# Design review: a nanobody against an Apea-like HEPN domain

The target was an Apea-like HEPN domain-containing protein from Pseudomonadota, and the sequence used may be just one domain of it. The binder was a 122-residue nanobody, numbered sequentially here and not by an antibody scheme.

Target sequence: MTINTQAFSASEWIARNTRGGVHITAETQTAVSNFTTMWNFFESALCENRASVAAFEKLMSRCQPDAFPKDIAHTLVECITFWRFRYRTPHGFGDRFSNLHFRKSDRRDLVESVLSSDTAPAADELLALMIIVYRIRNNLFHGLKSFEKLNEQTKNLDNASRCMAAILTVVPSAIVHPERQLQLANA

Starting nanobody: QVQLQESGGGLVQAGGSLRLSCAASGRISDRYLIGWFRQAPGKEREFVAAVGWSSGNTYNADSVKGRFTISRDNAKNTVSLQMNSLKPEDTAVYYCAAFLDPYGTSSKKNYWGQGTQVTVSS

The starting design lay across a helical face of the target and its neighbouring loops. From CDR1, Arg31 rested against the target's Val77, and Leu33 against Thr81 and Phe85. From CDR2, Ser55 and Asn57 hydrogen-bonded to the target's Glu78, while Tyr59 met Thr81 and Phe85. The binder's framework Phe47 and CDR3 Pro102 also touched Phe85. Elsewhere in CDR3, Leu100 lay against the target's Asp118, and Tyr103 along Arg88, Thr89 and Pro90.

All structures and changes in binding described here were computed, and none was measured. Every substitution was in the nanobody, and each design was compared with the reference, the best design up to that point.

## 1. Ser55 to Asn and Leu100 to Thr

Together, Ser55 to Asn in CDR2 and Leu100 to Thr in CDR3 were expected to make little difference. Asn55 kept the hydrogen bond to the target's Glu78 but lost serine's contact with His74. Thr100 stayed against the target's Asp118 and added a hydrogen bond to it. The starting design remained the reference.

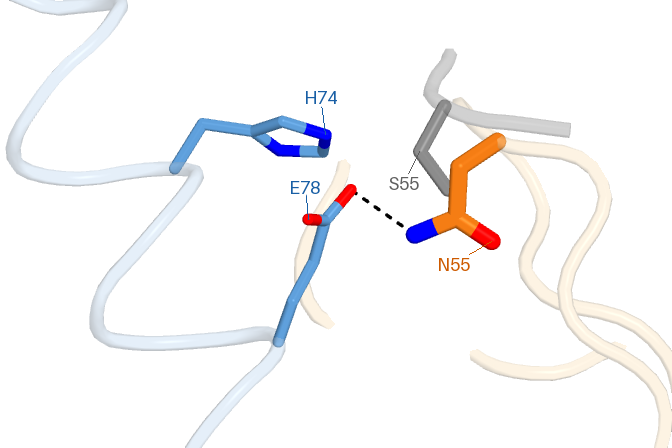
Ser55 to Asn near His74 and Glu78, with the old side chain gray, the new one orange and the target's residues blue. The close-ups each come from a single predicted structure, whose polar contacts are dashed; the text counts only contacts that most of the models share.

## 2. Ser107 to Tyr

Changing Ser107 to Tyr in CDR3 left predicted binding about level. Serine had only grazed the target's Asp118, and the much larger ring did no more, so it was not kept.

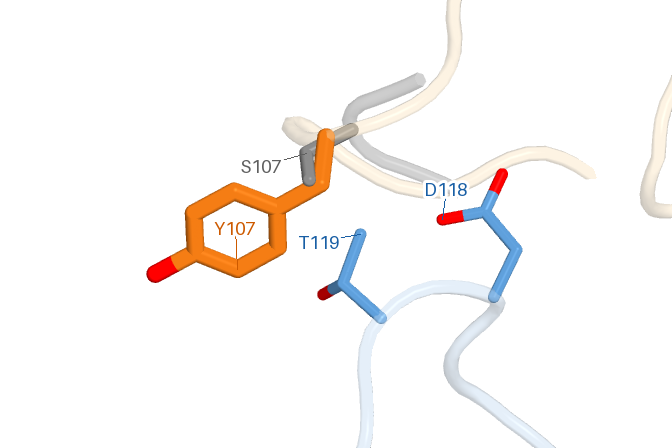
Ser107 to Tyr, with the target's Asp118 and Thr119.

## 3. Ser107 to His

Ser107 to His was likewise expected to be neutral. The residue hydrogen-bonded to the target's Asp118 through its backbone and leaned against Thr119. These additions brought no evident return, and serine stayed.

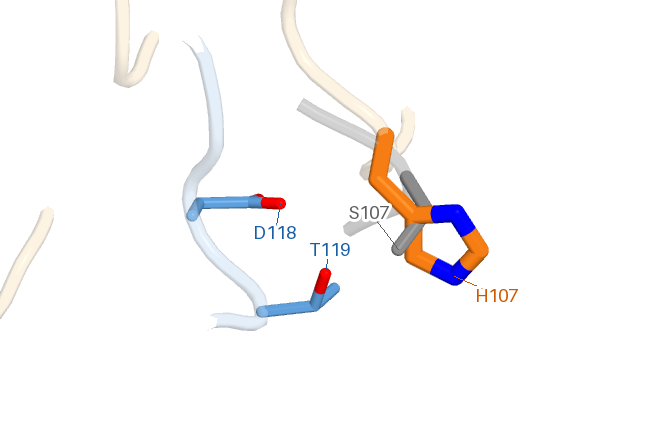
Ser107 to His, beside the target's Asp118 and Thr119.

## 4. Leu33 to Lys

Leu33 to Lys, in CDR1, was expected to hurt. Leucine had nestled against the target's Thr81 and Phe85, whereas the lysine design could not be placed reliably on the target. Burying a charge beside a phenyl ring, without a partner to replace its water, was a likely cost. Leucine was retained.

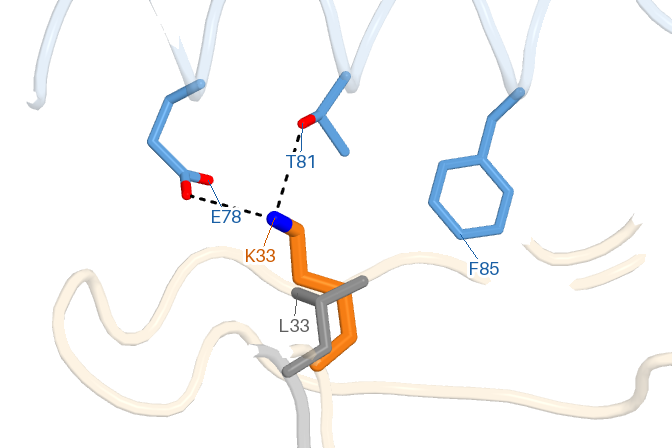
Leu33 to Lys, with the target's Glu78, Thr81 and Phe85.

## 5. Thr105 to Asp

No real change was predicted for Thr105 to Asp in CDR3. Threonine had brushed the target's Arg88 and Ser116, and aspartate brushed only Ser116. The new acid formed no salt bridge with the nearby arginine and was not carried forward.

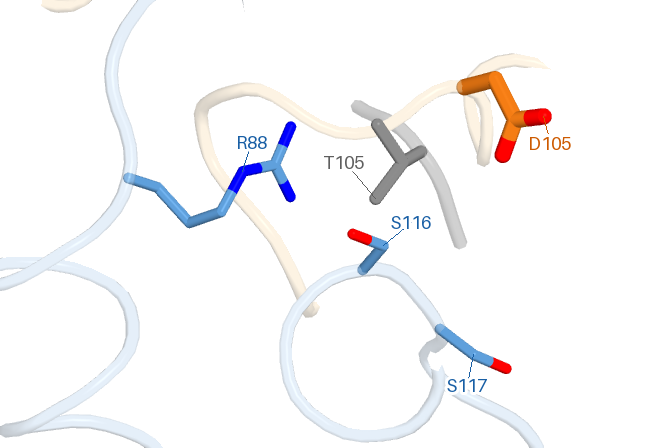
Thr105 to Asp, near the target's Arg88, Ser116 and Ser117.

## 6. Ser55 to Gly

Ser55 to Gly was expected to help. Glycine gave up serine's hydrogen bond to the target's Glu78 and its contact with His74, keeping only a faint touch on Glu78. The nanobody settled into a different position, where its Asp30 met and hydrogen-bonded to His74, and its Trp53 made a backbone hydrogen bond to Glu78. The binder's Tyr59 left Thr81.

Removing the side chain may have given CDR2 the room or flexibility to sit better against the helix. This design became the reference.

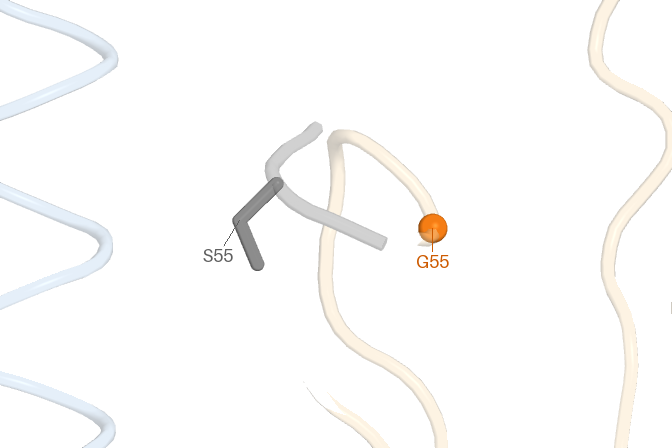
Ser55 to Gly, with the old binder laid onto the new pose and no target residue close enough to be drawn.

## 7. Tyr59 to Phe

Tyr59 to Phe, in CDR2, was expected neither to help nor to hurt. Both rings lay against the target's Phe82 and Phe85, although the binder's Trp53 lost its backbone bond to Glu78. The hydroxyl appeared dispensable, but the reference kept tyrosine.

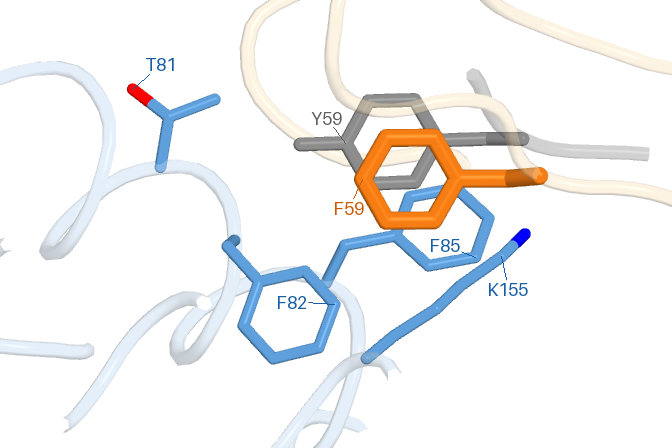
Tyr59 to Phe, with the target's Thr81, Phe82, Phe85 and Lys155.

## 8. Leu100 to Arg and Ser106 to Pro

The CDR3 pair Leu100 to Arg and Ser106 to Pro had little predicted effect. Arg100 preserved leucine's contact with the target's Asp118 and added a salt bridge, while position 106 had no lasting target contact as either residue. An exposed salt bridge often gains little over hydration, though the proline could also have masked an effect. Neither was kept.

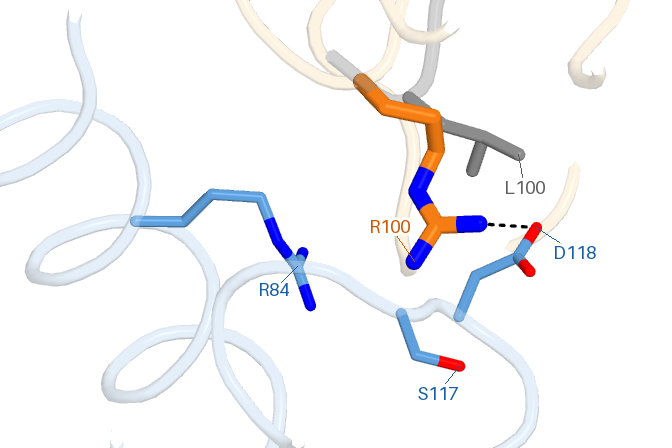
Leu100 to Arg, with the target's Arg84, Ser117 and Asp118.

## 9. Asp101 to Glu

With Asp101 to Glu in CDR3, expected binding stayed much the same. Aspartate had scarcely reached the target's Arg88, and the longer glutamate formed a salt bridge with it. The binder's Tyr59 regained Thr81, but Asp30 lost His74 and Trp53 lost its bond to Glu78. Gains and losses may have cancelled, and the reference stood.

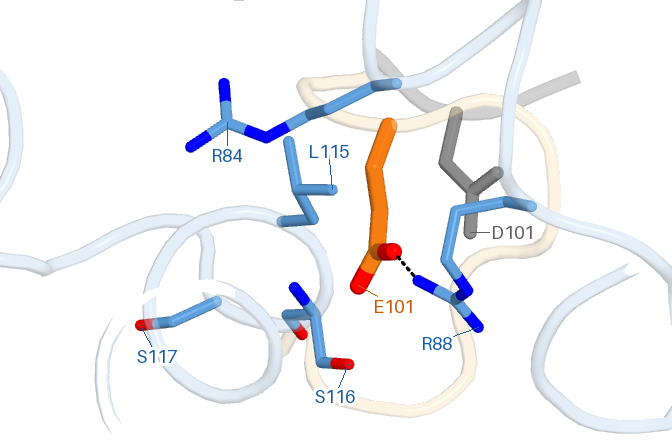
Asp101 to Glu, among the target's Arg84, Arg88, Leu115, Ser116 and Ser117.

## 10. Asp101 to Asn

The predictions indicated that Asp101 to Asn would help. In place of aspartate's slight contact with the target's Arg88, asparagine hydrogen-bonded to the backbone of Ser116 and lay against Asp118. The nanobody moved again, with the same gain at Tyr59 and losses at Asp30 and Trp53 as in the glutamate design.

That parallel pointed to the amide as the useful difference. It can donate hydrogen bonds to backbone carbonyls, which a carboxylate cannot, and it puts no negative charge beside Asp118. The new reference carried Gly55 and Asn101.

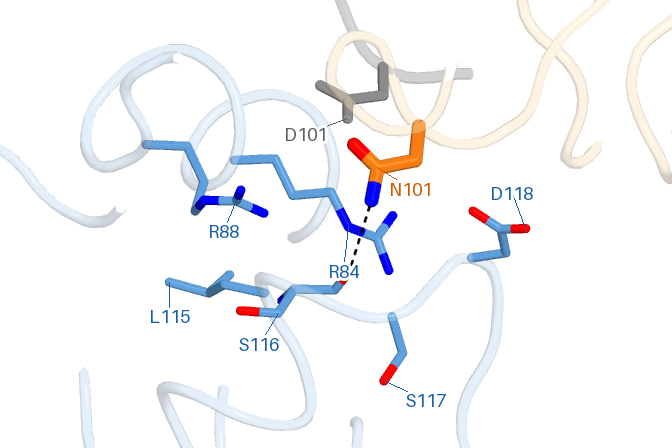
Asp101 to Asn, among the target's Arg84, Arg88, Leu115, Ser116, Ser117 and Asp118.

## 11. Leu100 to Arg

On its own, Leu100 to Arg was expected to hurt. Arginine still touched the target's Asp118 but bonded to its backbone, without the salt bridge of design 8. The binder's Asn101 also gained a bond to the backbone of Leu115. These contacts did not explain the decline, and design 8 had differed at both 101 and 106, so the two were not directly comparable. Leucine stayed.

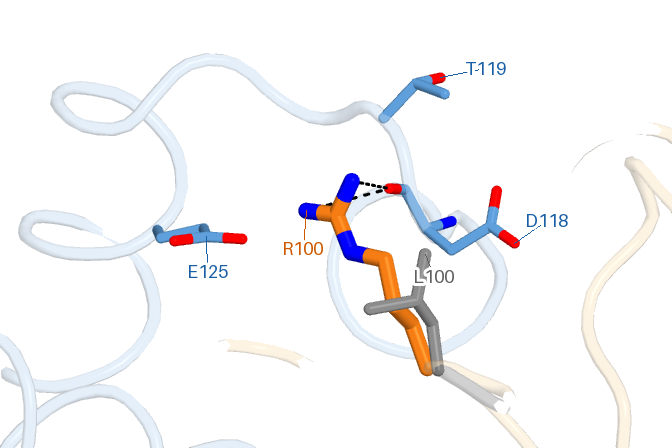
Leu100 to Arg, near the target's Asp118, Thr119 and Glu125.

## 12. Asn57 to Gly

Predicted binding was largely indifferent to Asn57 to Gly in CDR2. By now asparagine only skimmed the target's Glu78, so glycine had little to lose by making no regular contact. The binder's Tyr59 picked up Phe82, and the reference was unchanged.

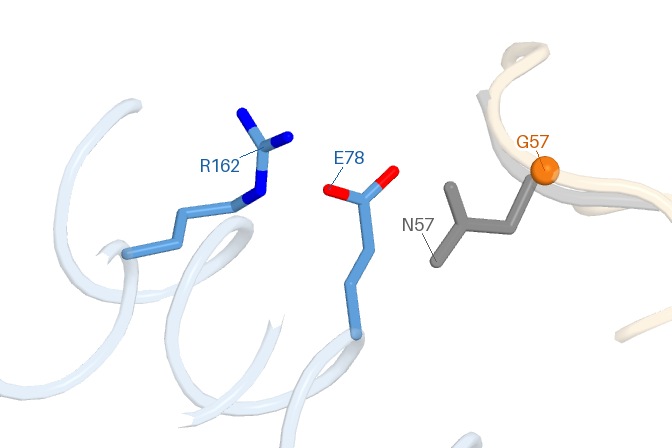
Asn57 to Gly, with the target's Glu78 and Arg162.

## 13. Tyr59 to Arg

Replacing Tyr59 with Arg was expected to hurt. Arginine stayed against the target's Phe85 and hydrogen-bonded to its backbone, but lost Thr81. As the nanobody repositioned, its Trp53 met His74 and its Ser54 bonded to Glu78, while its Arg31 came close to the target's Arg84. Losing the ring and bringing like charges together probably outweighed the new bonds, and the design was set aside.

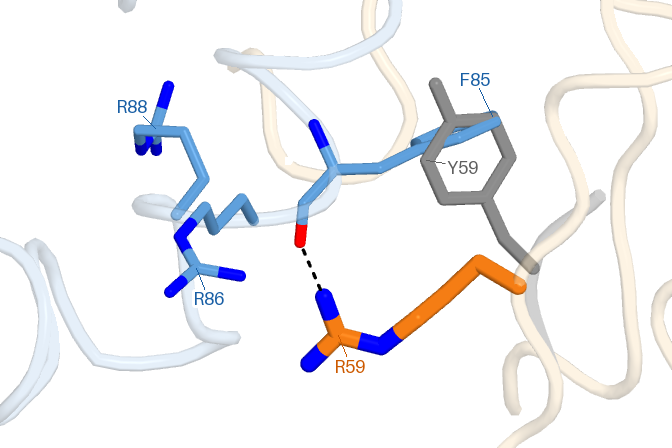
Tyr59 to Arg near the target's Phe85, Arg86 and Arg88, with the old binder laid onto the new pose.

## 14. Arg31 to Ile

Arg31 to Ile, in CDR1, was expected to hurt severely. In the reference, arginine lay against the target's Val77 and formed a salt bridge with Glu125. With isoleucine, no dependable binding arrangement emerged. A short hydrocarbon might suit Val77 but could not pair with the glutamate, which suggested that arginine's reach and charge anchored this edge. Arg31 was retained.

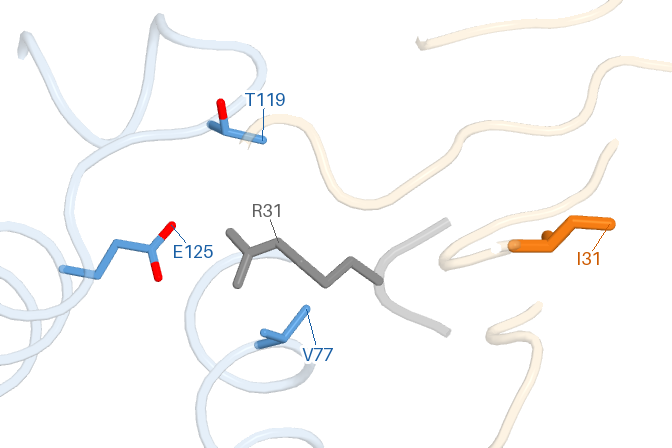
Arg31 to Ile near the target's Val77, Thr119 and Glu125, with the variant laid onto the earlier design's pose.

## 15. Tyr103 to Arg

The change from Tyr103 to Arg in CDR3 was expected to hurt. Arginine still ran along the target's Arg88, Thr89 and Pro90, but lost tyrosine's hydrogen bond to the Arg88 backbone. Elsewhere, the binder's Tyr59 gained Phe82 and its Asn101 bonded to the backbone of Ser117. A flexible cation beside Arg88 was plausibly a poor replacement for a flat ring, and it was not kept.

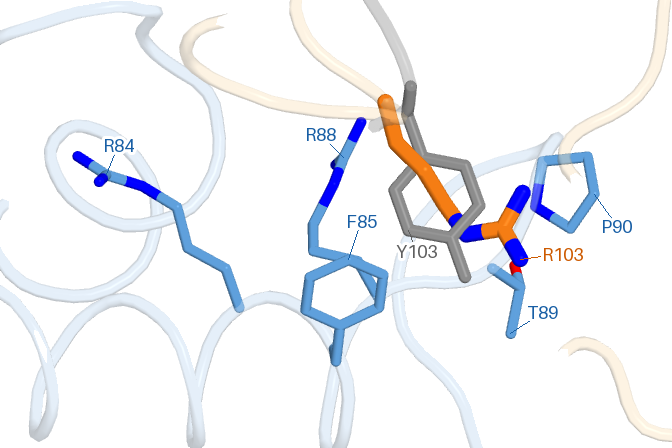
Tyr103 to Arg, with the target's Arg84, Phe85, Arg88, Thr89 and Pro90.

## 16. Tyr103 to Phe and Gly104 to Val

Made together in CDR3, Tyr103 to Phe and Gly104 to Val were expected to help. Phe103 also lacked the bond to the target's Arg88 backbone, but it kept tyrosine's other contacts and extended to Arg84 and Phe85. Val104 met Ser117, where glycine had made no consistent contact. The binder's Asn101 came against Arg84 and traded its bond to the Ser116 backbone for bonds to the backbones of Leu115 and Ser117.

The loop seemed to fit more snugly, although neither substitution could be credited alone. Both joined the reference.

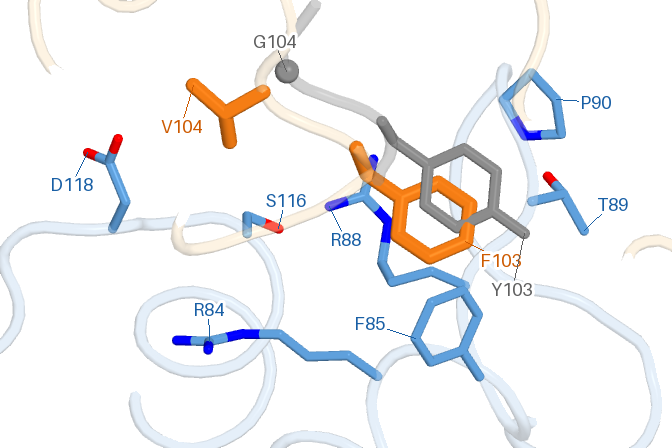
Tyr103 to Phe and Gly104 to Val, with the target's Arg84, Phe85, Arg88, Thr89, Pro90, Ser116 and Asp118.

## 17. Tyr59 to His

Tyr59 to His was expected to leave binding about as it was. The smaller ring kept tyrosine's contacts with the target's Thr81 and Phe85, consistent with a site that accepts various flat side chains. Tyrosine remained.

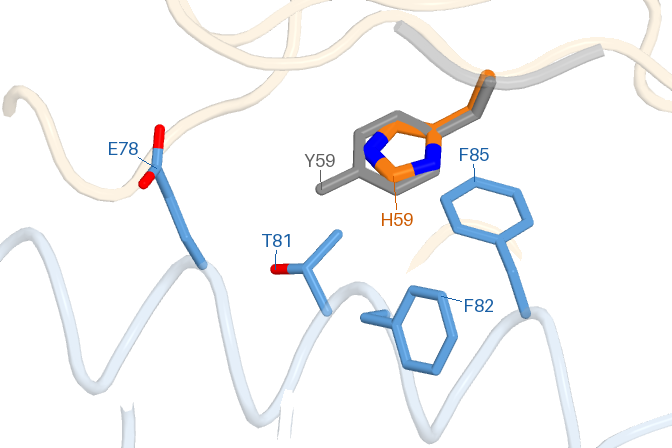
Tyr59 to His, with the target's Glu78, Thr81, Phe82 and Phe85.

## The final design and what the target wants

Design 16 was the best overall, combining Ser55 to Gly, Asp101 to Asn, Tyr103 to Phe and Gly104 to Val. It was predicted to bind far better than the start, and its interface was modelled with confidence.

Final nanobody: QVQLQESGGGLVQAGGSLRLSCAASGRISDRYLIGWFRQAPGKEREFVAAVGWSGGNTYNADSVKGRFTISRDNAKNTVSLQMNSLKPEDTAVYYCAAFLNPFVTSSKKNYWGQGTQVTVSS

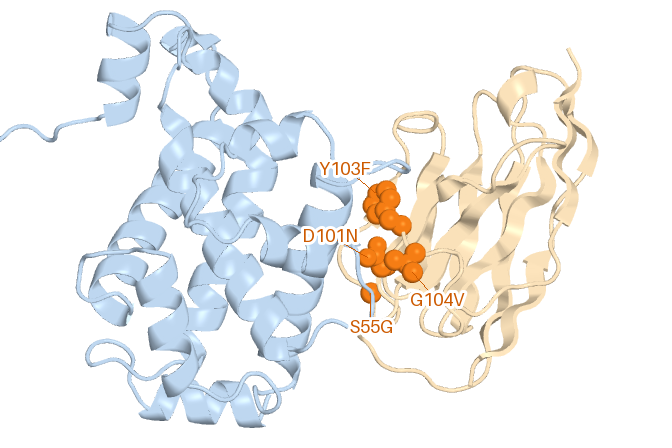
The whole final complex, with the target pale blue, the binder pale orange and the side chains that differ from the start as orange spheres.

The predictions favored an uncharged, largely hydrophobic cover for the target's Phe85 and Thr81, supplied by the binder's Leu33, Phe47, Tyr59, Pro102 and Phe103. Position 59 accepted Tyr, Phe or His. An aromatic ring also suited position 103, along the target's Arg88 to Pro90, with Phe103 and Val104 supported only as a pair.

Around that core, they favored the long, positive Arg31 reaching the target's Glu125, a neutral amide at 101 bonding to the backbone of the Leu115 to Ser117 loop, and glycine at 55. The substitutions tried at 57, 105 and 107 made little difference.

They argued against positive side chains at binder positions 33, 59 and 103, against arginine alone at 100 beside Asn101, and most strongly against replacing Arg31 with isoleucine. Extra hydrogen bonds or salt bridges to the target's Asp118 and Arg88 were not, by themselves, enough to improve predicted binding.